The target was a tRNA-binding domain-containing protein.

Target sequence: MTDSPLDATIRVAEVREAKAFPEAEKPEMVKLRLDVGDESLQSAAQLGYHHDVDDLVGTQVLCATNLGSVRIAGFESEALTVGVPGDDGNPVLVTPEKSVPPGGTLY

Starting nanobody (VHH), numbered sequentially along the chain: QLQLVESGGGLVQAGGSLRLSCTASGSTYSMGWFRQGPGKEREFVAYINKDGSRTYYADSVKGRFTISRDNAKNTLYLQMNSLKSEDTAVYYCAADRAPGQLEYDVWGKGTRVTVSS

Co-folded model of the target and the binder:
């Protein structure tokens, strides 16, 4: 893994909880509890444009785990959930094509 | 450093209309309007993404307010129709500068709207 484009440690996580985050400044924010295999981390992301909160539990996502925490409206976001811009510029989740063990690192 | 300047506030009678503007000193990504009424907490009013293809409104303003933007002029608008006394507030513009930002980076100082009966 090179230092330049992949300095973030990106790991597979399974979503264990997903809730709307109406206290956040932006609409369609979601709070996630992520099982990264060896730890549980929470994360906030603006997923409601392309993802239904009710469909997220049990799915796999990618998250950056080495960027520290950010407090957002009283919620501590401990991981950055990875997405790419959809055709409207709002995030679409990046996920493994096939189910894999949580915690695996993107290389 | 990005700066946001709101204008267009004033005194208007209930049922009237008013258009707010927010001029940014540079490029912005997503933008929003918020307001704070007397003795109340700041509340969300409207949101618009970079290209204007997605908008969201607080339930209290749906159907009466329209958010729009002109990226060539770095300007955000809020068209407020059918104004009610409960719309009385200081209105704030907010913006971020990059995709994926979870919070707005910059806030304006606000413009006052007073709706009289």
């Amino acid at each position: 893994m090179t230092d330049s484009p992949l300095d973030a440690t990106i790991r597979v996580a399974e979503v264990r909880e997903a809730k709307a985050f109406p206290e956040a400044e932006k609409p369609e924010m979601v709070k996630l509890r992520l099982d990264v295999g060896d730890e549980s981390l929470q994360s906030a992301a603006q997923l409601g444009y392309h993802h239904d909160v009710d469909d997220l539990v049990g799915t796999q996502v990618l998250c950056a785990t080495n960027l520290g925490s950010v407090r957002i409206a009283g919620f501590e976001s401990e991981a950055l959930t990875v997405g790419v811009p959809g055709d409207d510029g709002n995030p679409v989740l990046v996920t493994p094509e096939k189910s894999v063990p949580p915690g695996g690192t993107l290389y | 450093q990005l700066q946001l300047v709101e204008s267009g506030g004033g005194l208007v009678q209930a049922g009237g209309s008013l258009r707010l503007s927010c001029t940014a000193s540079g490029s912005t990504y997503s933008m929003g309007w918020f307001r704070q009424g007397p003795g109340k907490e700041r509340e969300f009013v409207a949101y618009i993404n970079k290209d204007g293809s997605r908008t969201y409104y607080a339930d209290s303003v749906k159907g009466r307010f329209t958010i729009s933007r002109d990226n060539a002029k770095n300007t955000l608008y809020l068209q407020m129709n059918s104004l009610k006394s409960e719309d009385t507030a200081v209105y704030y513009c907010a913006a971020d500068r990059a995709p994926g930002q979870l919070e707005y980076d910059v806030w304006g100082k606000g413009t006052r709207v007073t709706v009289s009966s």

All structures and binding effects here were computed rather than measured, and may not hold in an experiment.

## Variant 1: R54K

The binder's Arg54 lay against target Tyr49 and Asp88, forming a salt bridge with the latter. R54K left predicted binding about the same, so the starting design remained the incumbent, the best design so far. Lysine kept only the Tyr49 contact, which suggested that the salt bridge contributed little.

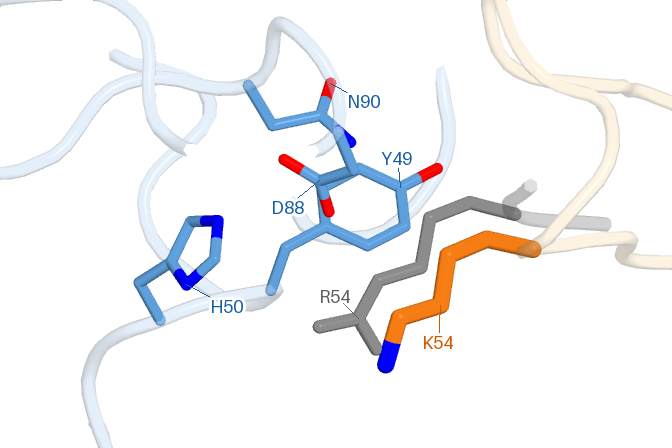
R54K, with the old side chain in gray, the new one in orange, and target Tyr49, His50, Asp88 and Asn90 in blue. Only one of the repeated predictions is pictured each time, with dashes for its possible hydrogen bonds; the discussion ignores those that don't recur across predictions.

## Variant 2: Q101N

Q101N shortened the binder's Gln101, whose backbone made a hydrogen bond to target Lys26. The variant underperformed the incumbent in silico and could not be placed reliably on the target. Asparagine can make the same backbone bond, so the contacts did not explain the loss.

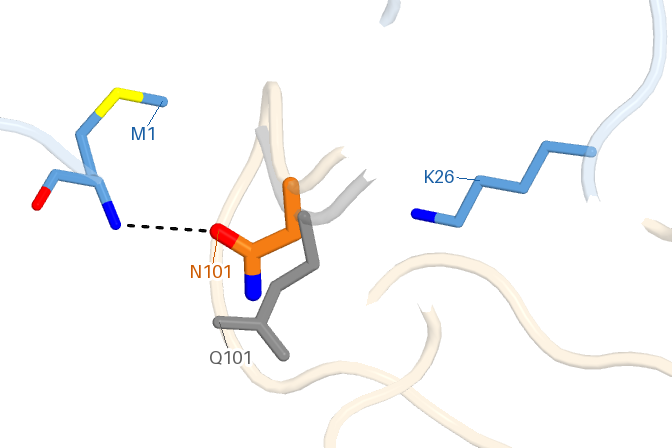
Q101N beside target Met1 and Lys26.

## Variant 3: D96Y

D96Y put an aromatic ring in place of the binder's Asp96, the salt-bridge partner of target Lys26. Predicted affinity fell, and no dependable model of the complex emerged. The lost charge, the added bulk or both may have been responsible.

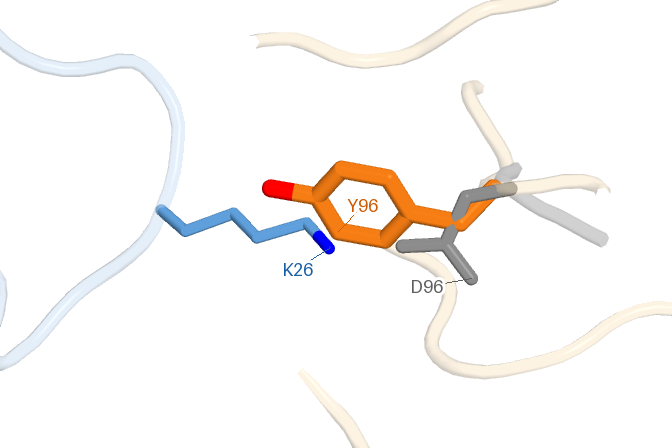
D96Y laid onto the earlier design's pose, with target Lys26.

## Variant 4: D51E

The binder's Asp51 only grazed target Asp88, and D51E lengthened it by one methylene group. Predicted affinity was essentially unchanged, and the substitution was not kept. Glu51 rested against Asp88, while binder Leu102 gained contact with target Ala45. Bringing two acids together may have offset the extra packing.

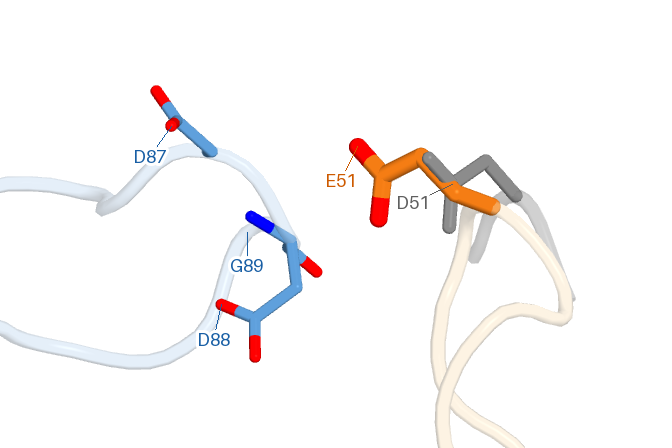
D51E near target Asp87, Asp88 and Gly89.

## Variant 5: Y47M

The binder's Tyr47 touched target Pro27 and Tyr49 and hydrogen-bonded to the latter. Y47M was predicted to weaken binding. The binder's placement became uncertain, perhaps because methionine still took up considerable room but offered no hydroxyl for a hydrogen bond.

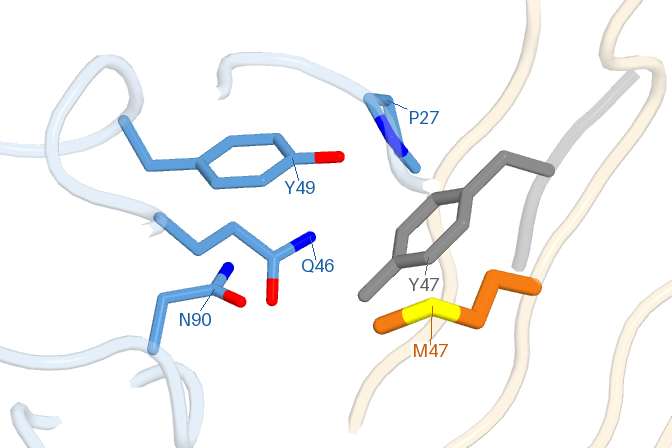
Y47M among target Pro27, Gln46, Tyr49 and Asn90.

## Variant 6: E103F

E103F replaced the binder's Glu103, which contacted target Ile72 and Glu25, close to the latter's negative charge. Predicted binding was weaker, with no well-defined pose. Removing an apparent repulsion was not enough, and this position may have suited a polar side chain better than a hydrophobic one.

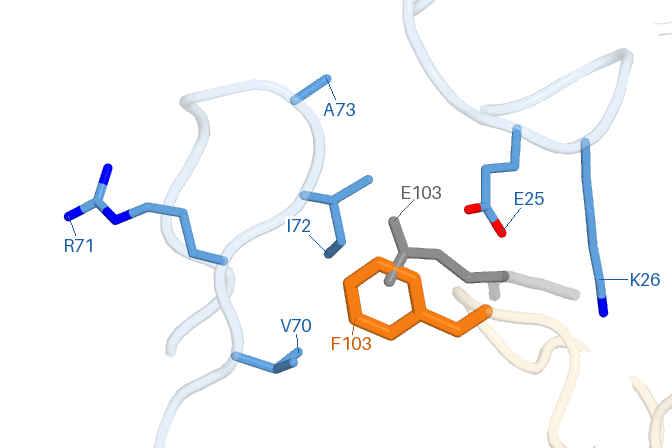
E103F with target Glu25, Lys26 and Val70 through Ala73.

## Variant 7: L102E

The binder's Leu102 sat against target Met29, Ala44 and Ile72. L102E, which introduced a carboxylate there, was expected to hurt binding. The resulting model was too uncertain to show new contacts, but stripping water from a charge to set it against nonpolar groups was a likely cost.

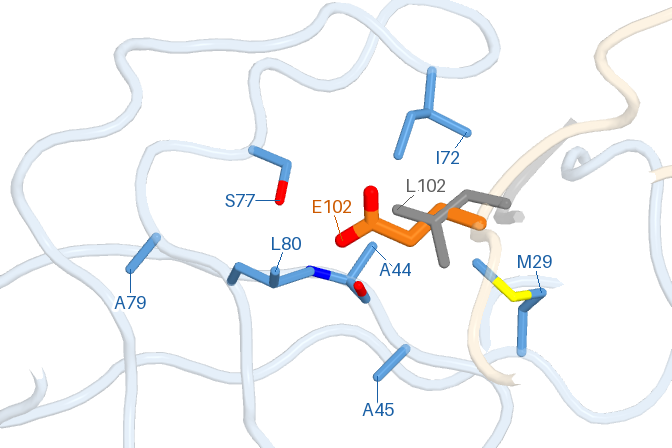
L102E with nearby target residues, including Met29, Ala44 and Ile72.

## Variant 8: D96E

D96E kept the charge that paired binder Asp96 with target Lys26 but carried it on a longer side chain. This variant underperformed in silico and lacked a trustworthy pose. Charge alone was apparently insufficient, and the reach of the carboxylate probably mattered too.

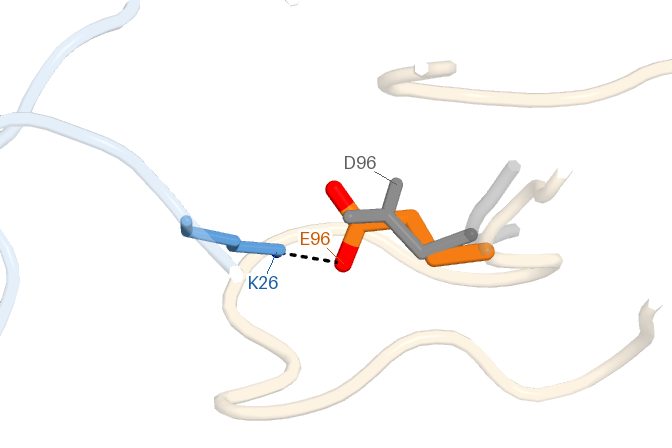
D96E next to target Lys26.

## Variant 9: D51H

D51H placed an imidazole ring where binder Asp51 had brushed target Asp88. Predicted affinity dropped, and the arrangement of the complex was left unresolved. Since glutamate had been tolerated, the position may have preferred an acid or disfavored a ring, though so faint a contact explained little.

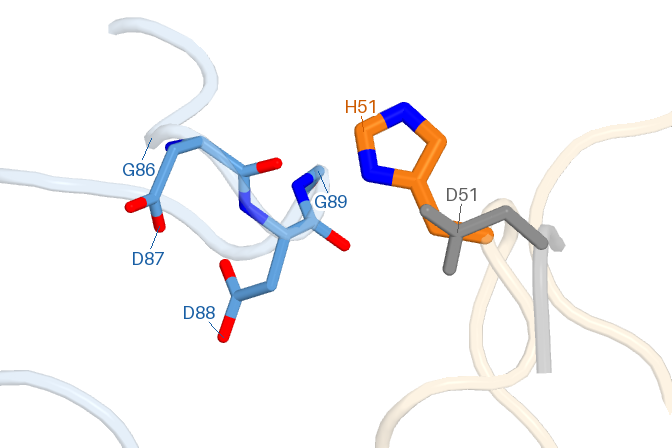
D51H alongside target Gly86 through Gly89.

## Variant 10: S53Y

The binder's Ser53 also made only marginal contact with target Asp88. Enlarging it through S53Y was predicted to weaken binding, and the starting design was still the incumbent. No reliable pose was found, possibly because the binder's loop could not accommodate the ring.

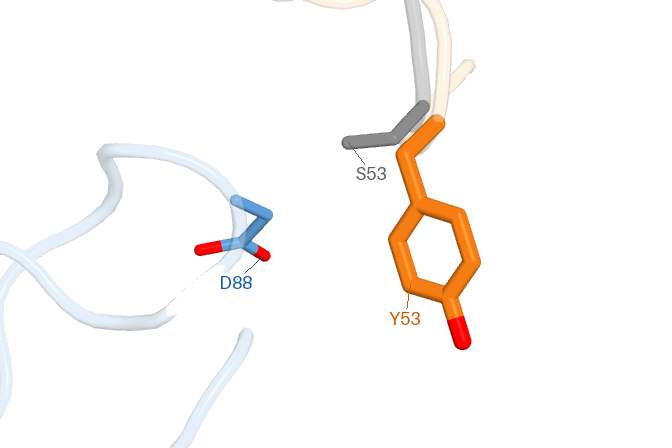
S53Y near target Asp88.

## Variant 11: Y56I

Y56I substituted a smaller, branched side chain for binder Tyr56, which contacted target Pro27, Glu28 and Tyr49 and hydrogen-bonded to Glu28. The variant outperformed the starting design in silico and became the incumbent. Ile56 stayed against Pro27 and Tyr49 without the hydrogen bond. A compact hydrophobic group probably fitted those two rings better, and a hydrogen bond that competes with water can be worth little.

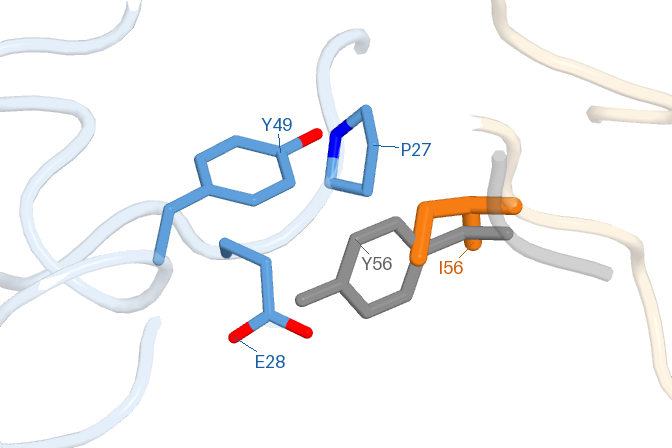
Y56I with target Pro27, Glu28 and Tyr49.

## Variant 12: L102F

L102F enlarged binder Leu102 where it met target Met29, Ala44 and Ile72. Predicted affinity rose sharply, making Y56I/L102F the incumbent. Phe102 lay against Met29 and Ile72, and the backbone of binder Gln101 gained a hydrogen bond to target Gln46. The broad ring may have covered this nonpolar patch better and settled the surrounding loop, a reading consistent with the poor result for glutamate.

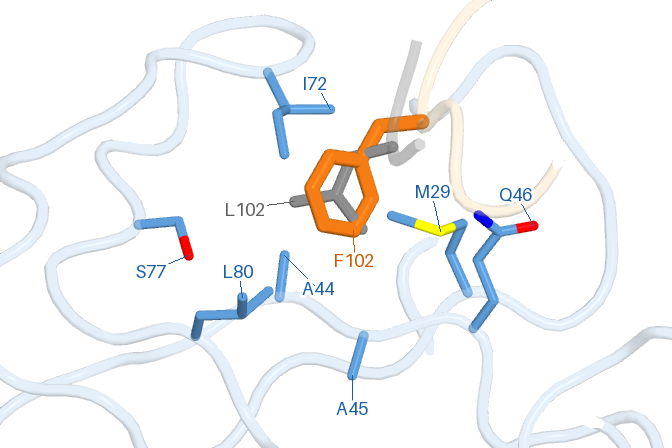
L102F amid target residues including Met29, Ala44, Gln46 and Ile72.

## Variant 13: I56Y

In the incumbent, Ile56 touched target Pro27, Glu28 and Tyr49. I56Y restored the original tyrosine while retaining Phe102. Predicted binding was much weaker, and the binder no longer had a convincing placement. Ile56 therefore stayed, its compact shape apparently still important with Phe102 present.

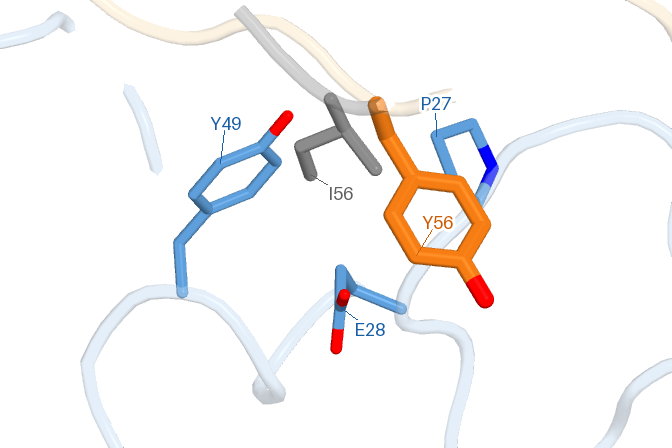
I56Y beside target Pro27, Glu28 and Tyr49.

## Variant 14: D96A

D96A removed the carboxylate through which binder Asp96 paired with target Lys26. Predicted affinity fell steeply, and the complex could not be modelled with confidence. Added bulk could not be blamed here. Together with the tyrosine and glutamate results, this pointed to a need for a negative charge at aspartate's length.

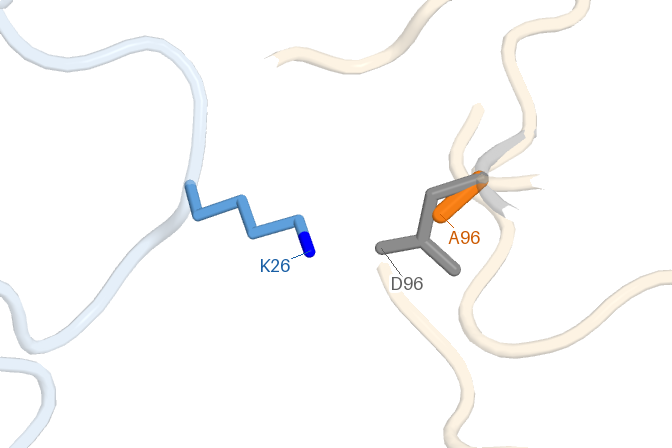
D96A superimposed on the earlier design's pose, with target Lys26.

## Variant 15: Y47S

Y47S exchanged a large hydroxyl-bearing side chain for a small one. In the incumbent, Tyr47 leaned on target Pro27 and Tyr49, and its hydrogen bond now went to target Asn90. The substitution was predicted to strengthen binding, and Y47S/Y56I/L102F became the incumbent.

Ser47 hydrogen-bonded to target Tyr49, as did the backbone of binder Ile48. Binder Asn49 also came against that tyrosine, and its hydrogen bond moved from the backbone of target Asp88 to the side chain. Meanwhile, binder Arg54 lost its salt bridge to Asp88, and binder Glu103 lost contact with target Ile72. Serine probably let Tyr49 approach more closely while offering it a polar partner. Methionine was poorly suited to either role, though it had been tried in a different background.

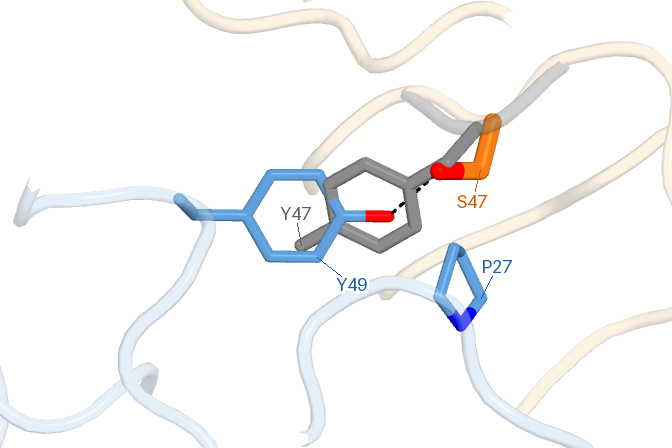
Y47S with target Pro27 and Tyr49, the old binder laid onto the new pose.

## Variant 16: K50D

K50D reversed the charge of binder Lys50, which rested against target Asp88. The variant underperformed the incumbent by a wide margin in silico. Asp50 kept the contact but brought two negative charges close together, making repulsion the likely cause.

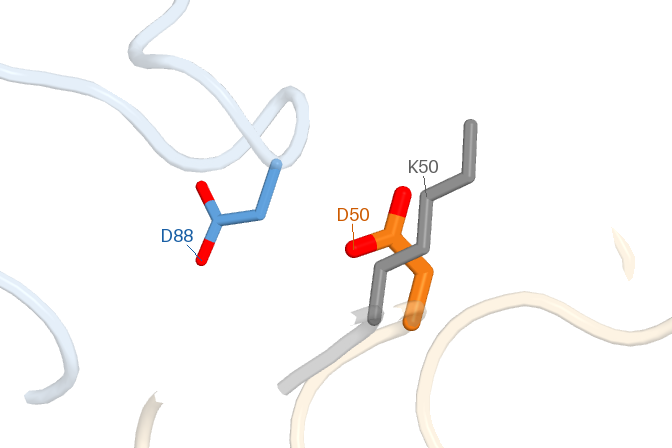
K50D next to target Asp88.

## Variant 17: E103L

The binder's Glu103 still lay against the like-charged target Glu25, and E103L replaced it with a nonpolar residue of similar size. The substitution was expected to hurt binding greatly, and it yielded no credible pose. As with phenylalanine, a hydrophobic group seemed unwelcome, although the contacts did not reveal why glutamate was preferred.

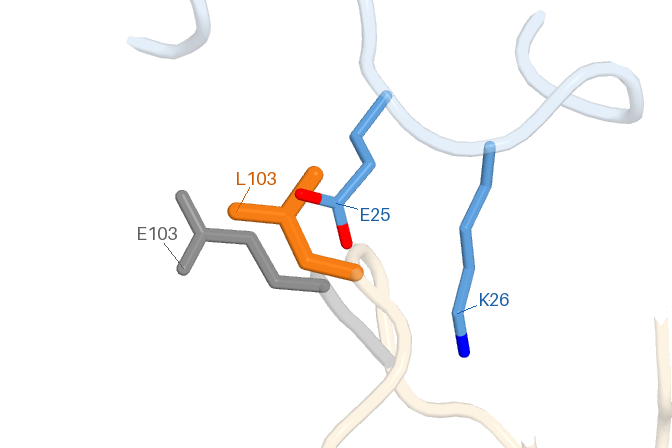
E103L overlaid on the earlier design's pose, with target Glu25 and Lys26.

## The resulting design

The best design overall was Y47S/Y56I/L102F, whose predicted binding was far stronger than that of the starting nanobody and whose interface was modelled with confidence.

Final sequence: QLQLVESGGGLVQAGGSLRLSCTASGSTYSMGWFRQGPGKEREFVASINKDGSRTIYADSVKGRFTISRDNAKNTLYLQMNSLKSEDTAVYYCAADRAPGQFEYDVWGKGTRVTVSS

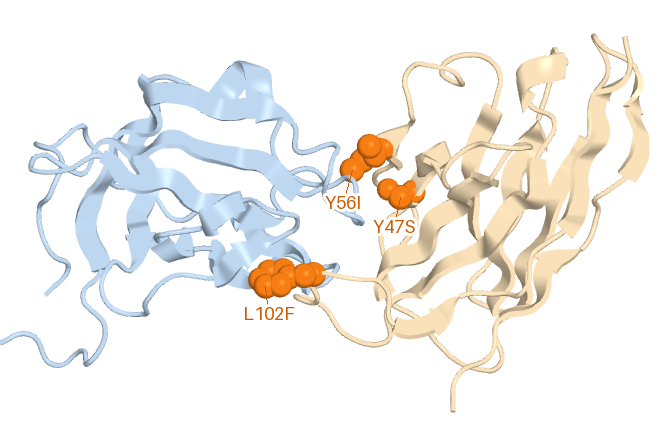
The whole final complex, with the target in pale blue, the binder in pale orange, and the side chains changed by Y47S/Y56I/L102F as orange spheres.

## What the predictions favored

The predictions favored hydrophobic side chains of particular shapes at two binder positions. Position 102 did best with an aromatic ring against target Ile72, and position 56 with a compact, branched group against target Pro27, Glu28, Gly48 and Tyr49. Position 47 did best with a small hydroxyl-bearing residue, which accompanied a closer network around target Tyr49 involving binder Ile48, Asn49 and Arg54.

Among charged binder residues, the models preferred aspartate at 96 opposite target Lys26, lysine over aspartate at 50 beside target Asp88, and glutamate over hydrophobic residues at 103. The backbones of binder Gln101 and Tyr104 added hydrogen bonds to target Lys26, Gln46 and Glu25, whereas the salt bridge from Arg54 appeared dispensable.

The computed results argued against an acid at 102 or 50, tyrosine at 56 or 53, histidine at 51, methionine at 47, asparagine at 101, and changing either the charge or the length of Asp96.